# Nanobody mutations at a helix and loop site on TraK

A lone tryptophan marks this site on the conjugal transfer protein TraK from Caballeronia. It sits in a short loop between helices, just beyond a pair of glutamates. All structures and binding effects described here came from calculation, not experiment.

Target sequence: MEKMSLSQRIAAQVLAESTGPSGAVNRATFLGIQSEVQRAIEEGWSILAIHRALQDSGVISFGYQAFRRYVKALIIDKNLAGIRTNQR

Starting nanobody: QVQLQESGGGLVQAGGSLRLSCAASGRGFLVLRMGWYRQAPGKERELVATITRRGSTNYADSVRGRFTIARDNAKNTVYLQMNSLNPEDTAVYYCNATALNSETLDQYNYWGQGTQVTVSS

Predicted structure:
Amino acid sequence: MEKMSLSQRIAAQVLAESTGPSGAVNRATFLGIQSEVQRAIEEGWSILAIHRALQDSGVISFGYQAFRRYVKALIIDKNLAGIRTNQR
Amino acid sequence: QVQLQESGGGLVQAGGSLRLSCAASGRGFLVLRMGWYRQAPGKERELVATITRRGSTNYADSVRGRFTIARDNAKNTVYLQMNSLNPEDTAVYYCNATALNSETLDQYNYWGQGTQVTVSS
Repeated sequence: MEKMSLSQRIAAQVLAESTGPSGAVNRATFLGIQSEVQRAIEEGWSILAIHRALQDSGVISFGYQAFRRYVKALIIDKNLAGIRTNQR
Repeated sequence: QVQLQESGGGLVQAGGSLRLSCAASGRGFLVLRMGWYRQAPGKERELVATITRRGSTNYADSVRGRFTIARDNAKNTVYLQMNSLNPEDTAVYYCNATALNSETLDQYNYWGQGTQVTVSS
């Protein structure tokens, strides 16, 4: 084959077919509900309770530790300007 | 851990005004809600006003229209403008803050030591 071997084409197709929910898909899903999650935090709900409600309702499929990472990275760290503005 | 520093209390005549301030300091926390509670002698501590990080306010009925809560998120500081004061407003006023630890995502409540407000007739 002129540009790609058969093995290379098979590997690319397997990778494309095996990319179910990934970090990028899970992150995009979280971004779509980020405002709702932030409001729930501000109402006083724990991160665990928010995750359970979202997972039980089928809004998200990923586990609590991934959810915590998204909350920290996409909500808390973005809103931490107030926490970190007085760093040296 | 968050530390709350209150100021602005004192003695004022009925009909007068006072402005309370409370600054939250600390590292590794996001302050979510701030507010004021008060306790008169022989009474239970009661809510006066709260304000969320997004600016949503809640007031006790007894102070609605007379007190205004405001917040400066850059300074983690909450203010209570108290107008049309009457003797029933005499109490120790306590700052309260709910803050989220940025590493653990746990939430904690913190209290100031209180500042006396005395309204004479």

Residues are numbered sequentially along each chain, not by an antibody scheme. Each round mutated the incumbent, the best binder so far. At the start, the binder's CDR1 reached target Gln87, CDR2 met Glu42, and CDR3 lay against Ile47, Arg68, Val71 and Ile76.

## Around the target's Glu42 and Glu43

In round 1, Leu32Val and Arg54Ser together raised predicted affinity. In CDR2, Arg54 had formed a salt bridge with target Glu42 but sat near the like-charged Arg39. In a shifted pose, Ser54 hydrogen-bonded to Glu43 and, backbone to backbone, to Glu42. In CDR1, Val32 settled against target Ile41 and Gly44, where leucine had only grazed Ile41. Relief of repulsion may have helped, though neither mutation was isolated. Both were kept.

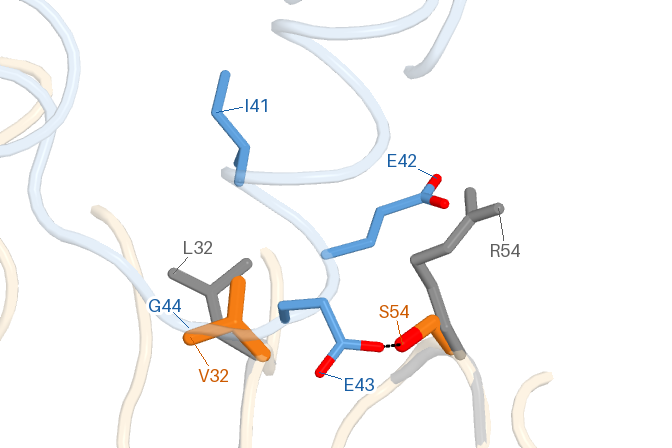
Arg54Ser and Leu32Val near target Ile41 to Gly44, with the old binder laid onto the new pose, old side chains gray, new ones orange and target residues blue. Only one of the repeated predictions is pictured each time, with dashes for its possible hydrogen bonds; some don't hold up in repeat predictions, and the text doesn't count them.

The takeaway for Thr52His in round 2 was that modelled binding held steady. Histidine preserved this CDR2 position's contact with target Glu43 and added a hydrogen bond to its backbone. The pose moved, however, and binder Leu30 lost target Leu80, perhaps cancelling the benefit. Thr52 stayed.

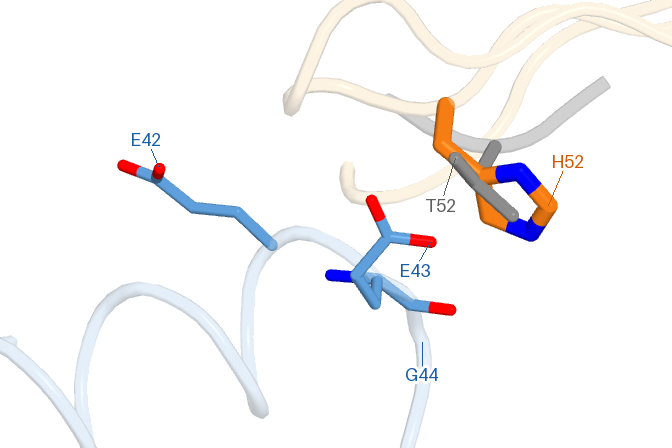
Thr52His beside target Glu42, Glu43 and Gly44.

With Val32Leu and Arg53Leu present in round 3, the binder's predicted hold tightened. Leu53 gave up arginine's backbone hydrogen bond to target Glu42 but stayed against that residue and reached Asn79. The restored Leu32 touched Ile41 without Gly44. As the pose shifted, binder Leu30 gained target Ile76 and Asn79, and binder Arg33 bonded to the Glu42 backbone, although Thr52 and Ser54 lost contacts. The gain may have reflected this broader reseating. The pair entered the incumbent.

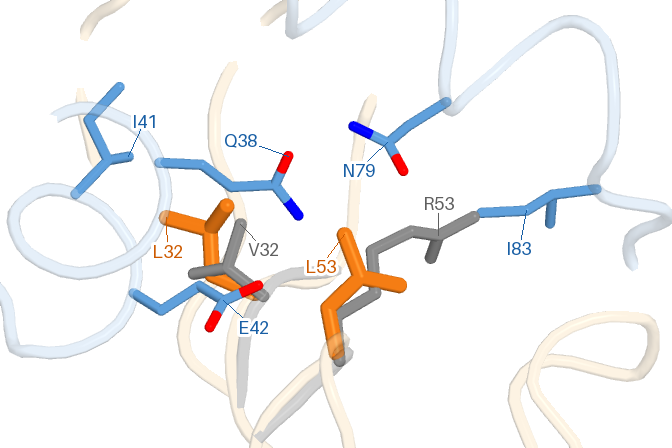
Arg53Leu and Val32Leu near target Ile41, Glu42 and Asn79, with the old binder laid onto the new pose.

In silico, round 4's Arg33Phe sharply lowered affinity. The CDR1 arginine had hydrogen-bonded to the backbone of target Glu42, whereas phenylalanine, which has no side-chain donor, merely brushed that residue. A new bond from the backbone of binder Ala74 to target Gln87 did not compensate, and the mutation was dropped.

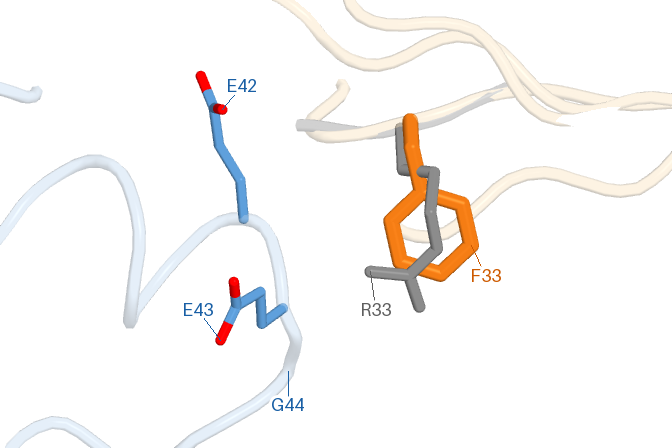
Arg33Phe beside target Glu42, Glu43 and Gly44.

For Ser56Arg in round 5, the computed result was improved binding. Serine had scarcely reached target Arg39. The longer arginine lay against it and formed salt bridges with Glu42 and Glu43. Added contact and charge pairing apparently outweighed the nearby positive charge, and Arg56 was retained.

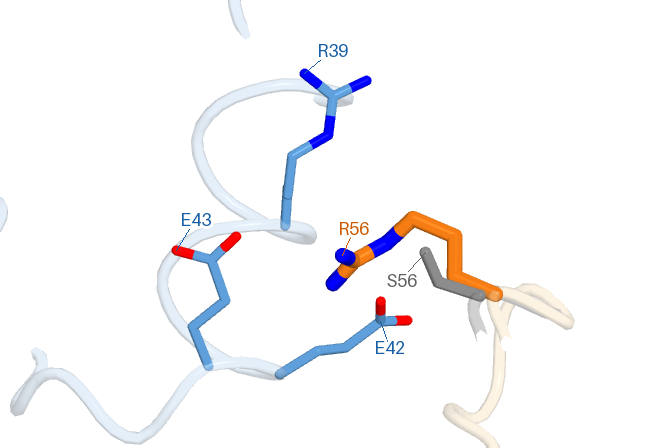
Ser56Arg among target Arg39, Glu42 and Glu43.

## The hydrophobic patch and the tryptophan loop

Once Leu30Tyr, Leu32Met, Thr52Ile and Leu100Tyr were introduced in round 6, the predicted hold loosened greatly. No reliable pose emerged. The original leucines had covered target Ile41, Ile76, Asn79 and Leu80, and Thr52 had hydrogen-bonded to Glu42. Bulky rings or the missing hydroxyl could have been responsible, but the causes could not be separated. The set was discarded.

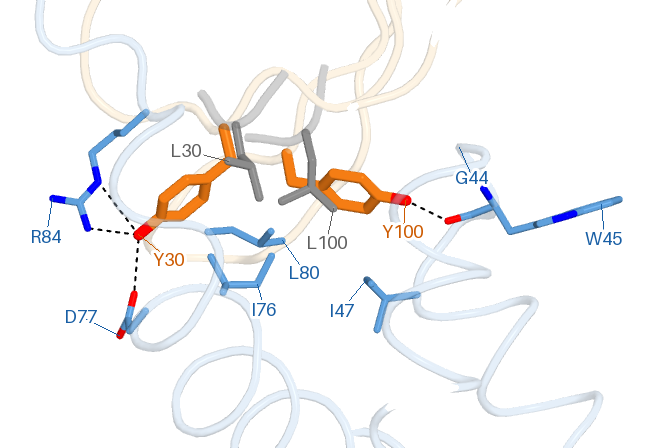
Leu30Tyr and Leu100Tyr near target Trp45, Ile47, Ile76 and Leu80.

Round 7 combined Thr98Leu, Leu100Val, Asn101Ser and Gln107Tyr in CDR3, which raised calculated affinity. Tyr107 preserved glutamine's contact with target Gly44 and its hydrogen bond to the Trp45 backbone, while adding packing against Ile41 and Trp45. Val100 still met Ile76, Leu98 newly skimmed Ile41, Glu42 and Gly44, and position 101 remained without a steady contact. The aromatic ring was a plausible but unproven source of the gain. All four were carried forward.

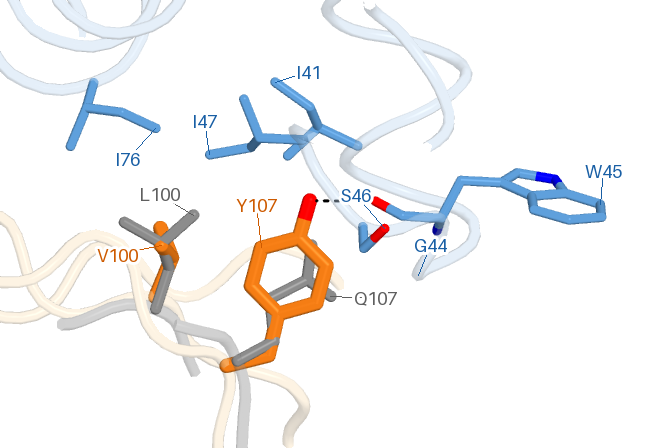
Gln107Tyr and Leu100Val near target Ile41, Gly44, Trp45 and Ile76.

The verdict on Leu30Pro and Leu105His in round 8 was a steep deterioration in predicted binding. The variant could not be placed with confidence. Leu30 had rested on target Ile76, Asn79 and Leu80, and Leu105 on Ile47, Arg68 and Lys72. Proline may have distorted CDR1, or histidine may have suited a surface of carbon-rich side chains poorly. Neither was kept.

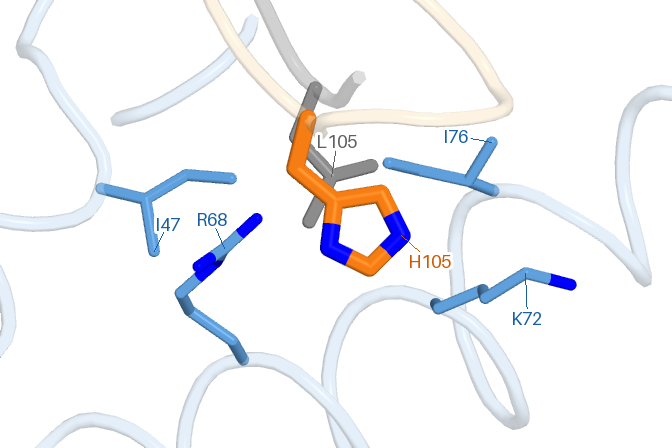
Leu105His near target Ile47, Arg68, Lys72 and Ile76.

## The acidic helix end and its neighbours

With Arg56Tyr in round 9, the modelled hold was about unchanged. Tyrosine still leaned on target Arg39, shedding both the charge repulsion and the salt bridge to Glu43, while binder Leu32 picked up Glu42. This suggested that reach mattered at position 56 and that charge was dispensable. The incumbent stood.

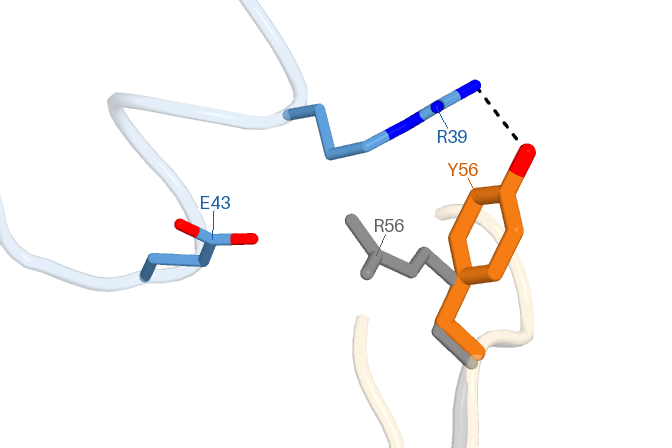
Arg56Tyr beside target Arg39 and Glu43.

In round 10, Leu32Phe and Leu53Asp lowered computed affinity severely. The leucines had contacted target Ile41 and Asn79, respectively, and the variant had no dependable pose. The ring may have been too large, or the aspartate repelled by nearby Glu42. Both were rejected.

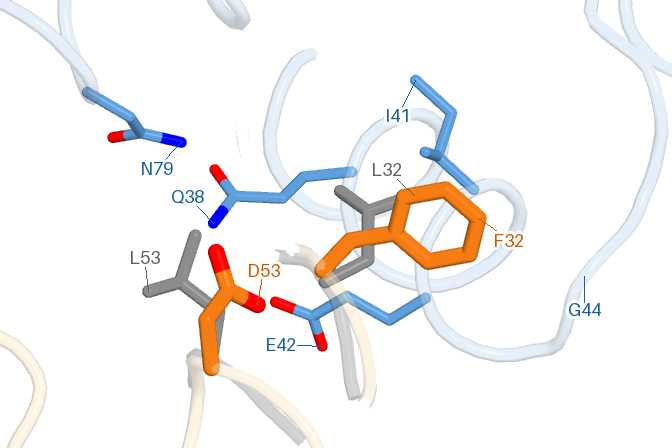
Leu53Asp and Leu32Phe near target Ile41, Glu42 and Asn79.

The finding for Arg33Gly in round 11 was far weaker predicted binding. Glycine lost the bond to the target's Glu42 backbone and made no lasting contact, and binder Thr52 also lost its hydrogen bond to Glu42. Since both a ring and a missing side chain had now fared badly, arginine's polar reach seemed important. Arg33 remained.

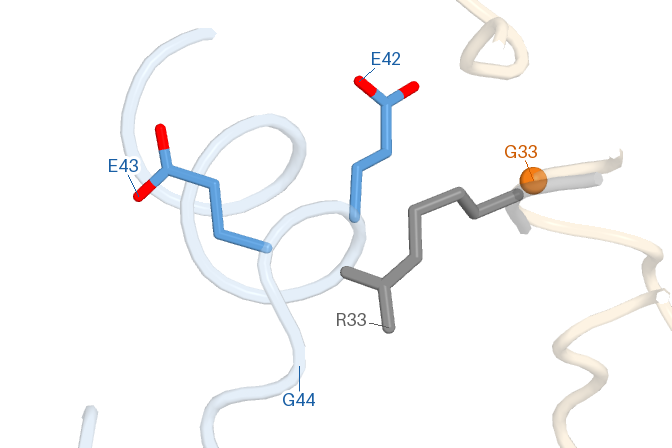
Arg33Gly beside target Glu42, Glu43 and Gly44.

When round 12 introduced Leu32Val, Arg56Ser, Thr57Ile and Tyr107Pro, the predicted hold stayed about level. Ser56 lost target Arg39 and Glu43, and Pro107 gave up Ile41 and Trp45, only grazing Gly44. Val32 added Glu42, binder Leu105 gained target Val71, and position 57 still made no steady contact. These small gains did not readily explain why the losses were tolerated. The incumbent was unchanged.

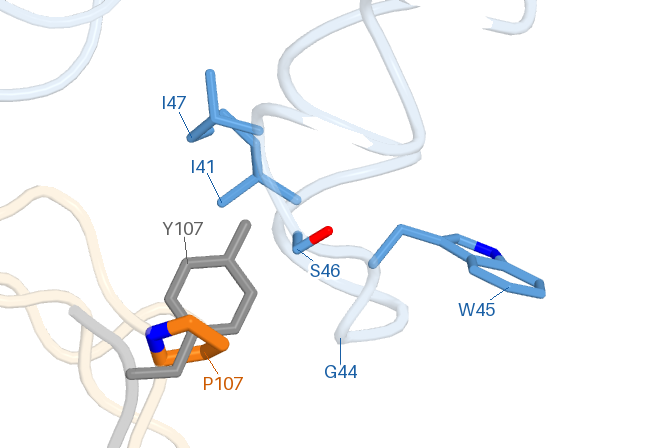
Tyr107Pro beside target Ile41, Gly44 and Trp45.

In silico, round 13's Arg33Ala and Leu53Asn reduced affinity markedly. Alanine could not replace the hydrogen bond to the target's Glu42 backbone, and Asn53 contacted Glu42 instead of Asn79. Binder Leu32 also gained Glu42. The result matched the earlier losses of Arg33, although Asn53 may have contributed. The pair was set aside.

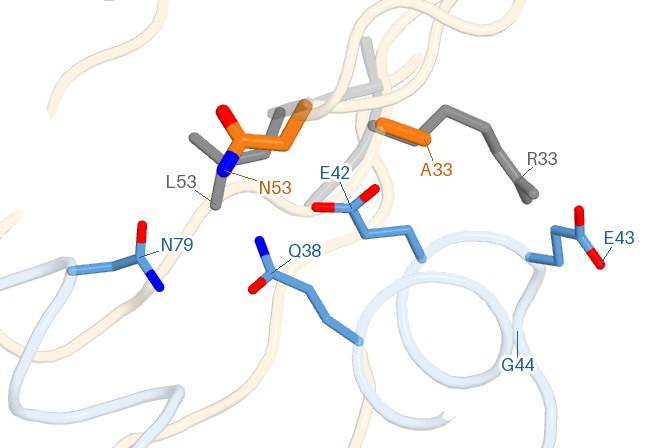
Leu53Asn and Arg33Ala near target Glu42, Glu43 and Asn79.

For Leu30Met and Arg33Lys in round 14, the upshot was little change in modelled binding. Lysine exchanged the Glu42 backbone bond for a salt bridge with target Glu43, suggesting that another long, positive side chain could serve. Met30 kept target Ile76 and Asn79 and traded Leu80 for Gln38 and Ile75. Binder Leu32 gained Glu42, while Leu53 lost Asn79 and Arg56 lost its packing against Arg39. Neither mutation was adopted.

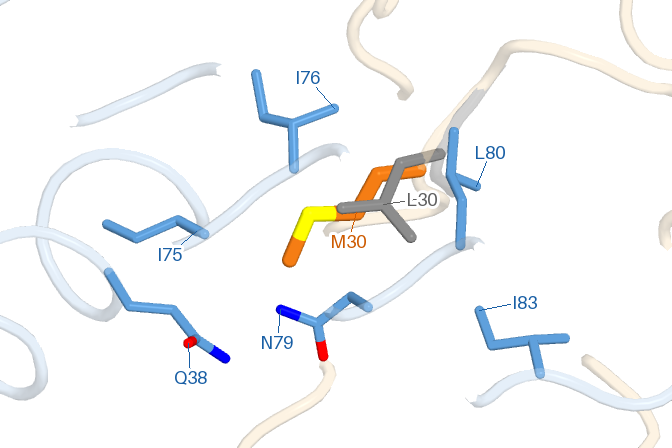
Leu30Met among target Gln38, Ile75, Ile76, Asn79 and Leu80.

## The surfaces at Asn79, Ile47 and Ile41

With Leu53Ile and Leu105Lys in round 15, the computed hold loosened drastically. No trustworthy pose was found. Lysine would have brought positive charge to where Leu105 had lain against target Ile47, Arg68 and Lys72, a likely source of repulsion. Isoleucine's different branching may also have disturbed the contact with Asn79. Both leucines stayed.

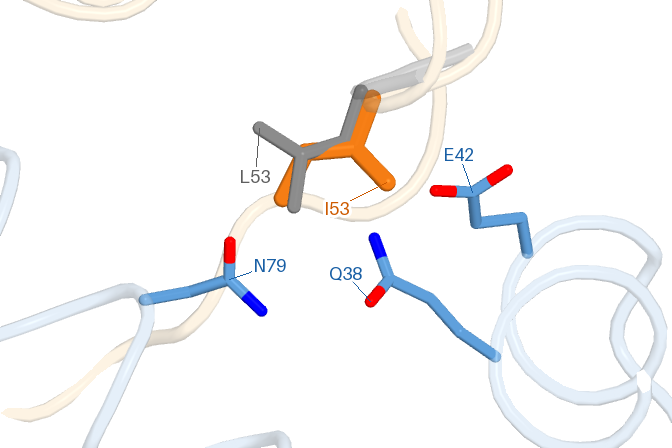
Leu53Ile near target Gln38, Glu42 and Asn79, with the variant laid onto the earlier design's pose.

In round 16, Leu32Tyr lowered predicted affinity. Tyrosine kept target Ile41 and added Glu42, and binder Ser102 gained hydrogen bonds to target Lys72 and Asp77. However, binder Tyr107 left Ile41 and Gly44 for Ile47. The larger residue may have crowded its neighbour, and it was not retained.

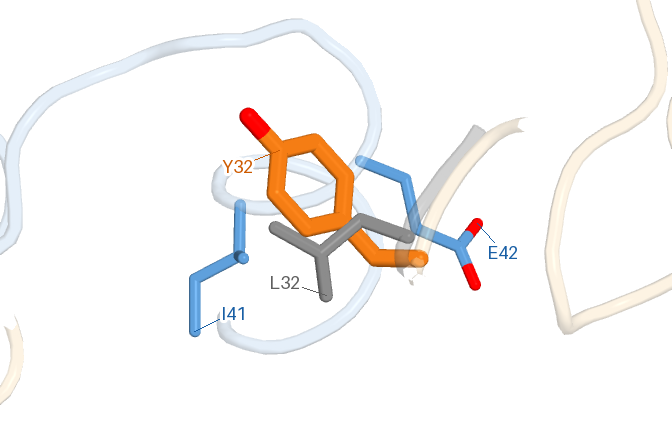
Leu32Tyr beside target Ile41 and Glu42.

## What the target favored

The best design was the one from round 7, predicted to bind far better than the start and with a confidently modelled interface. It carried Arg53Leu, Arg54Ser, Ser56Arg, Thr98Leu, Leu100Val, Asn101Ser and Gln107Tyr.

Final nanobody: QVQLQESGGGLVQAGGSLRLSCAASGRGFLVLRMGWYRQAPGKERELVATITLSGRTNYADSVRGRFTIARDNAKNTVYLQMNSLNPEDTAVYYCNALAVSSETLDYYNYWGQGTQVTVSS

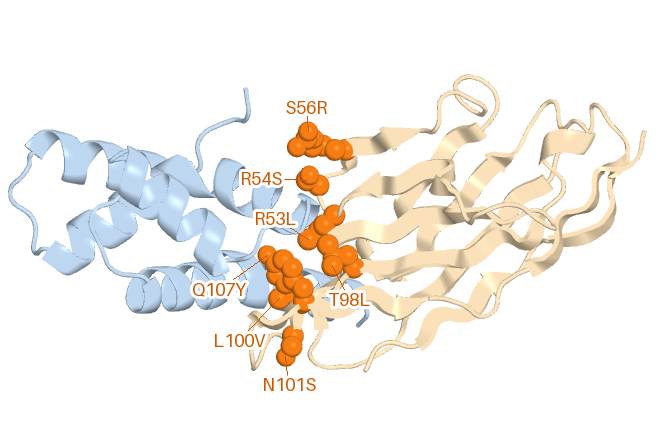
The final complex, with the target pale blue, the binder pale orange and side chains that differ from the start as orange spheres.

Around target Glu42 and Glu43, the predictions favored hydrogen-bond donors and positive charge. The clearest preference was for a long, basic residue at binder position 33, supported by the small, polar Thr52 and Ser54. Arginine or tyrosine at position 56 reached target Arg39.

Elsewhere they favored moderately sized nonpolar residues: leucine or valine at binder position 32 against target Ile41, leucine or methionine at 30 and valine or leucine at 100 against Ile76, leucine at 53 against Asn79, and leucine at 105 against Ile47, Arg68 and Lys72. Tyr107 suited the Trp45 loop, though one combination tolerated its loss. The backbones of binder Ser102 and Thr104 added hydrogen bonds to target Lys72 and Arg68.

The predictions argued against short or aromatic residues at binder position 33 and a ring at 32. Less certainly, because they were tested only in combinations, they disfavored tyrosine or proline at 30, polar or acidic residues at 53, and histidine or lysine at 105.